The target is a bacterial protein containing an L,D-transpeptidase catalytic domain.

Target sequence: MNAVLVVLCLFRFGQSPSAAAQVEPPRRIVITQHNFTLRLFKGDSLEKSYPVAVGKNAGDKERVGDCRTPVGAFYISQIQDARAWTHDFNDGKGIIKGAYGPWFLRLYTGADKTRSGKAWTGIGIHGTHAPESIGTAATEGCIRLRNSDLQDLKSRVKVGMPVIIE

The site combines a helix near the target's N-terminus with a patch of strands and loops. The binder is a helical miniprotein of 85 residues.

Starting design: GLSKKEKRLIDHAAVVAHYLQVELGIKSPEELIKLLETDPEFKKAVKKQLIAYGYGAKVIKSMSDEEFDKFLEFVIERIKEKLKQ

A model of the two together, with the target as the first chain:
Amino acid sequence: MNAVLVVLCLFRFGQSPSAAAQVEPPRRIVITQHNFTLRLFKGDSLEKSYPVAVGKNAGDKERVGDCRTPVGAFYISQIQDARAWTHDFNDGKGIIKGAYGPWFLRLYTGADKTRSGKAWTGIGIHGTHAPESIGTAATEGCIRLRNSDLQDLKSRVKVGMPVIIE
Amino acid sequence: GLSKKEKRLIDHAAVVAHYLQVELGIKSPEELIKLLETDPEFKKAVKKQLIAYGYGAKVIKSMSDEEFDKFLEFVIERIKEKLKQ
């Protein structure tokens, strides 16, 4: 819980702000597609930087299946254990176990619940069975990390954390 | 029209507002919008939160009260857009 949020809650409920004195600056993620980098910030300070893979096609996502990563401001809506998940990349190799690595950090895109038929869904930050893809434009639209990097990132994030994709 | 930078900042602020709605137990998006429109203490807290996150903080910090109110009008419109989708 960031310092500003905790102080606001305590102020609104008439409690002392002393409990908020130990809250750290809030964290955010910035993904820069052009250089294949995910940066984790704590306030103004860079905390970690990870190489990533992004969507095969440049430009903001327009429709399901366009292999573009959406551009804009999102947040982590869910952190899911993805170890048992599978995926068929439609490349003749069949169903791939471990395609998502250990975790799927699901993004709230606003489109998941109310968009009519052309909306994208299921965008997240996750691991991969194909670490050689990291640093390239290789995905169907999600953001991939090496599995060890994803474990490290997962230890630092929480639901509600902002994610900026540019 | 709004610049690319301005659109990104508005999107970020809408995300922060939605996060605050969830964290503070604000009952509905309609109540969140009312607070953004009318509650000076809530507006001040939102501004502090945006500055603390660091993204676009210089721009936010430089805004007068009138400029920040105008900025929040764009944020509210963005929140309303997401509710319709």

The binder's first helix lies across target A73, F74, Y75 and I164, while binder Y53 and Y55 sit by target R28. Every structure and outcome here is a computed view of the interface, with nothing measured in a lab. Each trial mutates the working design, meaning the best binder so far.

Q: Trial 1 changes Y to V at position 19, V to M at 22 and L to A at 83. Only Y19 has steady contacts, with target L5 and G160. What happens?

A: The set is predicted to be very helpful and becomes the working design. V19 meets target Y75 and G160, M22 reaches Y75, and binder K82 gains a hydrogen bond to the target's A73 backbone. A smaller side chain beside a longer, flexible one may fit better around Y75.

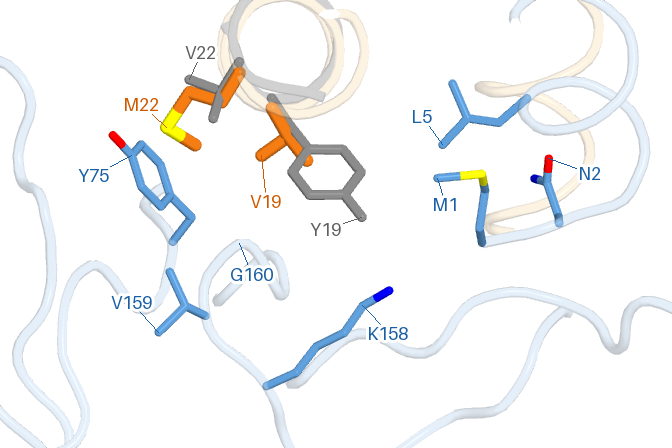
Positions 19 (Y to V) and 22 (V to M) near target Y75 and G160, with old side chains gray, new ones orange and target residues blue. These views use one predicted model apiece and draw its polar contacts as dashes; some don't hold up in repeat predictions, and the text doesn't count them.

Q: Trial 2 changes A to S at position 45, which lacks a steady partner, and K to A at 82, which bonds to target A73. How does it fare?

A: The prediction is harmful. The hydrogen bond disappears, the binder shifts, and its D11, V19 and M22 lose contacts with target A73 and Y75. The lysine may help hold the pose, though it is not tested alone.

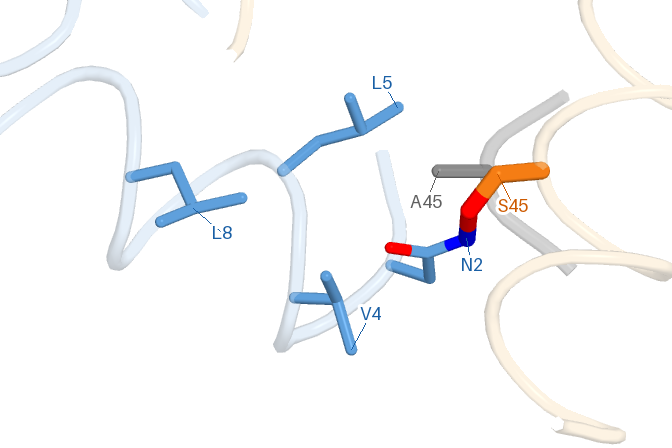
A to S at position 45, near target V4 and L8.

Q: Trial 3 changes D to L at position 11, E to D at 23 and D to N at 39. D11 rests on target A73, while the others graze target K158 and R12, respectively. What follows?

A: Together they are predicted to be very harmful, leaving no reliable placement on the target. Position 11 may need a polar side chain, or removing two negative charges may be costly.

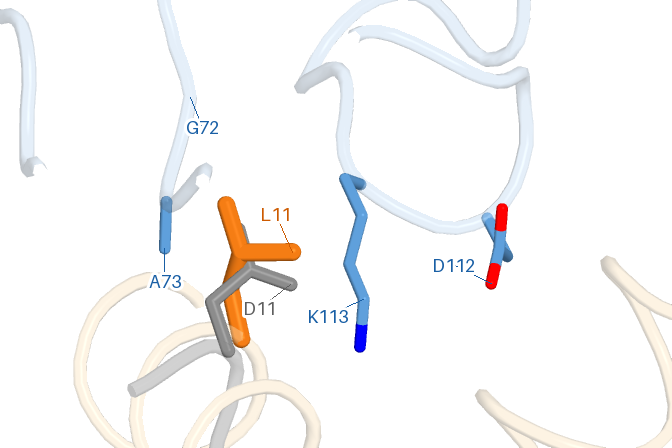
D to L at position 11, near target A73 and D112.

Q: Trial 4 changes E to D at position 41, G to E at 54 and E to Q at 81. Only G54, in a loop, brushes the target, at R28, G43 and D44. What is the effect?

A: A very harmful one is predicted, and the binder's position becomes uncertain. Glutamate may crowd a tight loop and repel target D44.

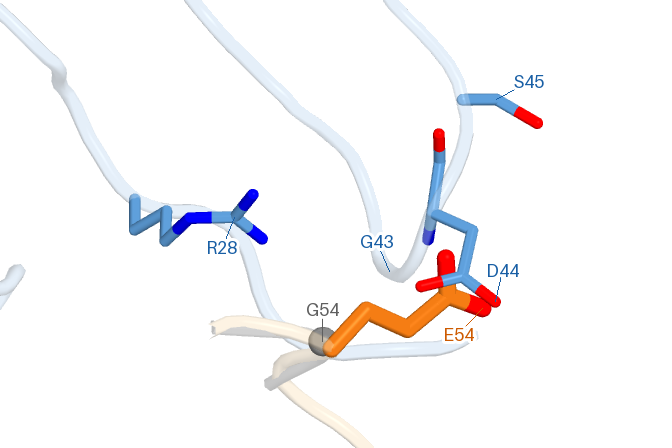
G to E at position 54, overlaid on the earlier pose near target R28 and D44.

Q: Trial 5 changes E to I at position 41, Y to W at 55 and K to L at 84. Of these, only Y55 engages the target, at R28 and I164. How does this compare?

A: It is predicted to be harmful. W55 keeps both partners and I41 skims target R12, but binder H12 loses target I164. The larger ring may displace its neighbor.

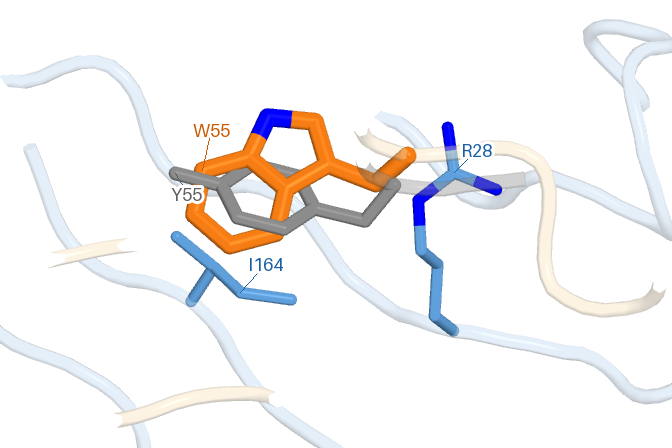
Y to W at position 55, beside target R28 and I164.

Q: Trial 6 changes H to M at position 12 and Y to L at 55. Both rings lie against target I164, with H12 also on P162 and Y55 on R28. What results?

A: The pair is predicted to be very harmful, and no dependable complex emerges. This patch may prefer flat rings to aliphatic chains, although the two effects cannot be separated.

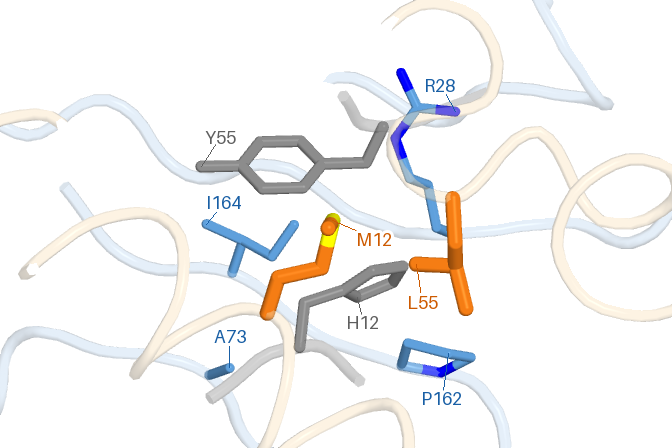
Positions 12 (H to M) and 55 (Y to L), overlaid on the earlier pose near target R28, P162 and I164.

Q: Trial 7 changes V to I at position 19, L to R at 20 and F to K at 42. V19 touches target Y75 and G160, and the others have no steady partner. What happens?

A: The predicted effect is very harmful, with no trustworthy pose. Replacing two hydrophobic residues with charges may disturb the binder's own packing.

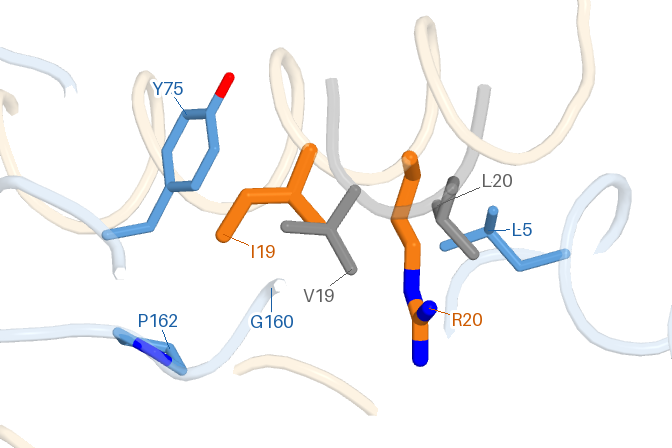
Positions 19 (V to I) and 20 (L to R), near target L5, Y75 and G160.

Q: Trial 8 changes H to F at position 12, which sits on target P162 and I164, and E to Q at 23, which grazes target K158. How does it fare?

A: This pair is predicted to be helpful and is carried forward. F12 keeps both contacts, and Q23 settles against target L5. Phenylalanine preserves a ring while shedding polarity, which plausibly suits its two nonpolar partners.

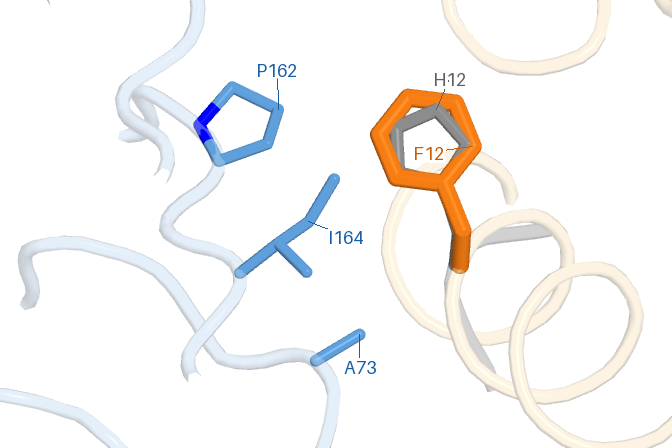
H to F at position 12, beside target P162 and I164.

Q: Trial 9 changes E to W at position 41, A to V at 45 and G to Y at 54. E41 has no steady contact, A45 meets target L8, and G54 skims target R28, G43 and D44. What follows?

A: The combination is predicted to be very harmful, and the binder cannot be placed reliably. All three residues grow, so crowding is plausible. As in trial 4, the loop may need glycine.

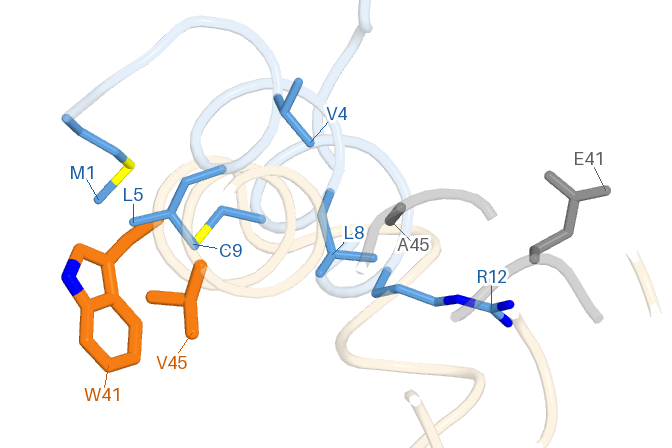
Positions 41 (E to W) and 45 (A to V), overlaid on the earlier pose near target L8 and R12.

Q: Trial 10 changes L to E at position 24, E to K at 41 and Q to H at 85. L24 touches target L5, L8 and C9, Q85 touches target A111, and E41 has no partner. What is the effect?

A: The mutations are predicted to be harmless but bring no gain, so the working design stays. E24 and K41 make no steady contact, and H85 only brushes target A111 and K113. Binder Q23 leaves target L5, and binder D39 loses a salt bridge to target R12. These helix contacts may contribute little.

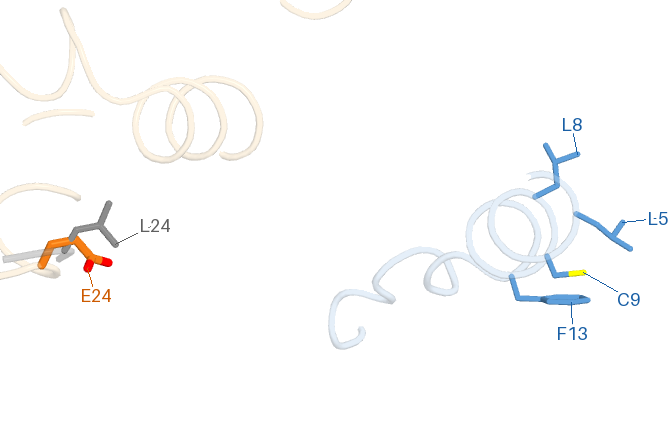
L to E at position 24, near target L5, L8 and C9.

Q: Trial 11 changes P to V at position 29, F to Y at 74 and K to R at 80, all helical positions without steady target contact. What results?

A: The predicted effect is helpful, and all three join the working design. None engages the target, yet binder K82 gains a backbone-to-backbone hydrogen bond with target A111, while contacts with target L5 and R12 are lost. The contacts do not clearly explain the gain.

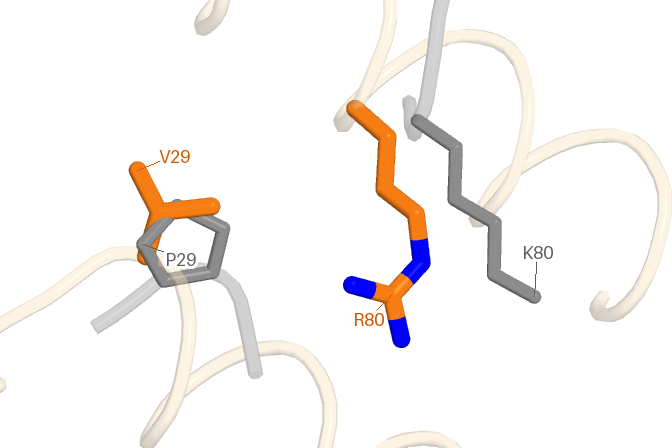
Positions 29 (P to V) and 80 (K to R), with no target residue close enough to draw.

Q: Trial 12 changes H to M at position 18, T to E at 38 and Q to L at 49. H18 lies on target Y75 and Y108, T38 has no partner, and Q49 grazes target P26. How does this compare?

A: Predicted to be helpful, the set is kept. L49 meets target A3 and V7, and binder L20, Q23 and L24 gain target V7, V4 and L8, respectively. M18 only skims target Y108, and binder Q85 loses target A111. Broader hydrophobic packing along the target helix probably outweighs these losses.

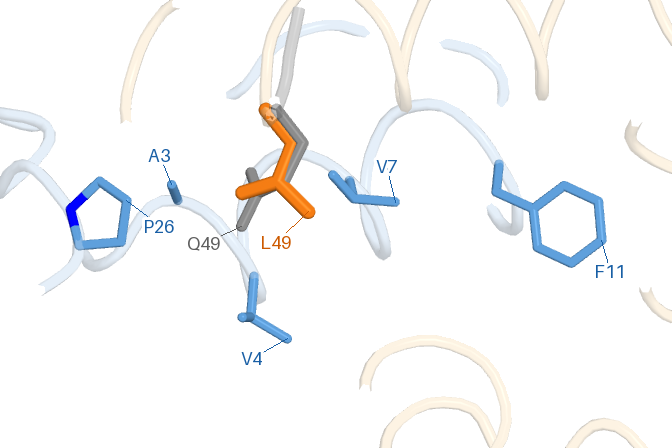
Q to L at position 49, near target A3, V7 and P26.

Q: Trial 13 changes D to E at position 11, which hydrogen-bonds to the target's A73 backbone, and L to I at 20, which touches target V7. What happens?

A: The prediction is harmless, about level with the working design, which stays. E11 still touches A73 but loses the bond and nears the like-charged target D112. I20 loses its contact, and the pose shifts, trading several helix contacts for one with target V6. Why this costs so little is unclear.

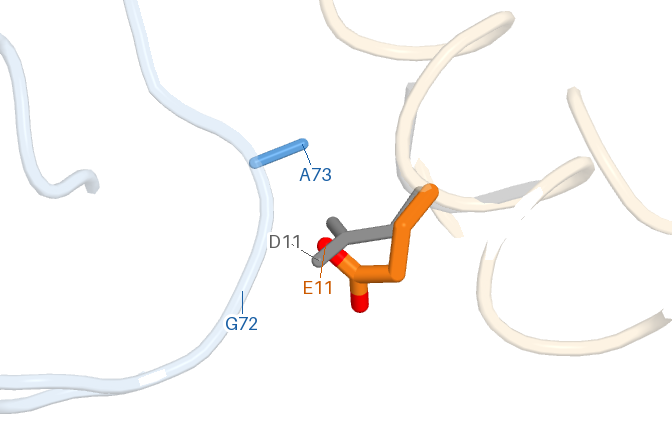
D to E at position 11, beside target G72 and A73.

Q: Trial 14 changes V to W at position 15, L to G at 24 and K to E at 84. V15 nestles among target A73, F74, Y75 and P162, L24 meets target L8 and R12, and K84 has no partner. What follows?

A: These mutations are predicted to be very harmful, leaving the pose unresolved. Tryptophan probably overfills the space around V15, and glycine may loosen the binder's helix.

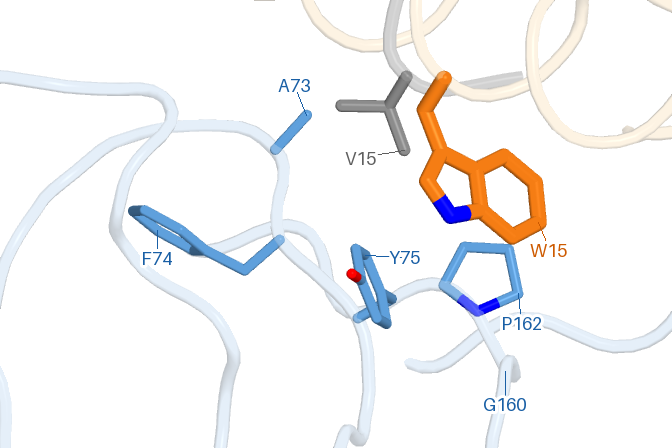
V to W at position 15, among target A73, F74, Y75 and P162.

Q: Trial 15 changes M to I at position 22, Q to M at 23 and L to F at 24. These touch target Y75, V4 and L8, respectively, and L24 also has a backbone hydrogen bond with target R12. How does it fare?

A: It is predicted to be harmless, with no clear gain, and is not adopted. Those contacts persist and F24 adds target V7 and F11, but binder A45 loses V7. Packing may simply be redistributed.

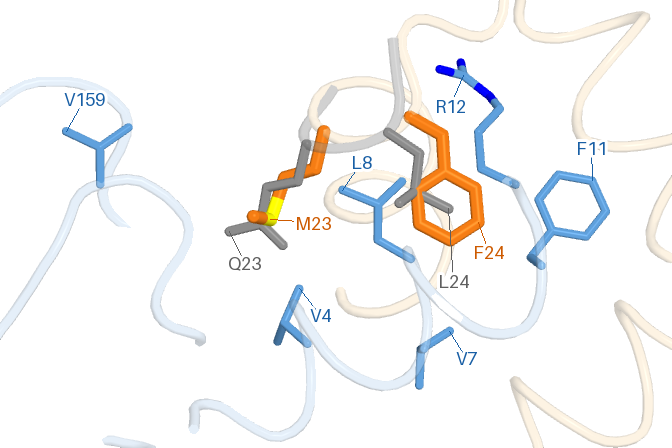
Positions 23 (Q to M) and 24 (L to F), near target V4, V7, L8 and F11.

The best design overall comes from trial 12 and also carries the mutations of trials 1, 8 and 11. It is predicted to be far better than the start, with a confidently modelled interface.

Final design: GLSKKEKRLIDFAAVVAMVLQMQLGIKSVEELIKLLEEDPEFKKAVKKLLIAYGYGAKVIKSMSDEEFDKFLEYVIERIREKAKQ

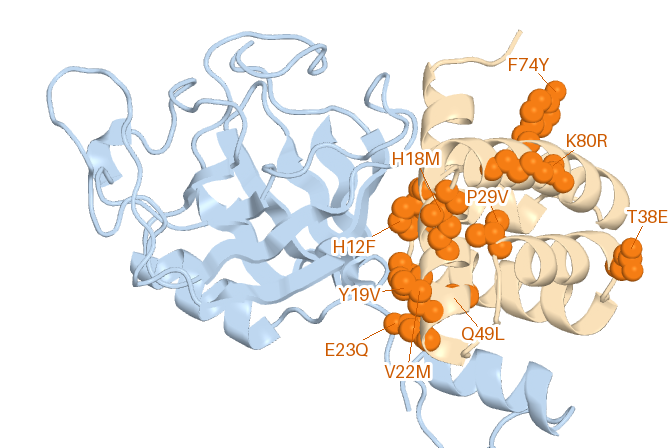
The final complex, with the target pale blue, the binder pale orange and side chains that differ from the start as orange spheres.

The predictions favor compact nonpolar residues at binder positions 15 and 19, with methionine or isoleucine at 22, around target Y75. They favor aromatic rings at 12, 53 and 55 over target R28, P162 and I164, and hydrophobic residues such as L49 and F42 along the target helix. An acidic residue at 11 and lysine at 82 suit the region around target A73, while position 24 accepts both glutamate and phenylalanine.

Because the mutations come in groups, individual causes remain inferences. With that caution, the predictions argue against bulk at 15, replacing glycine at 54, tryptophan or leucine at 55, positive charges at 20 and 42, and removing the lysine at 82.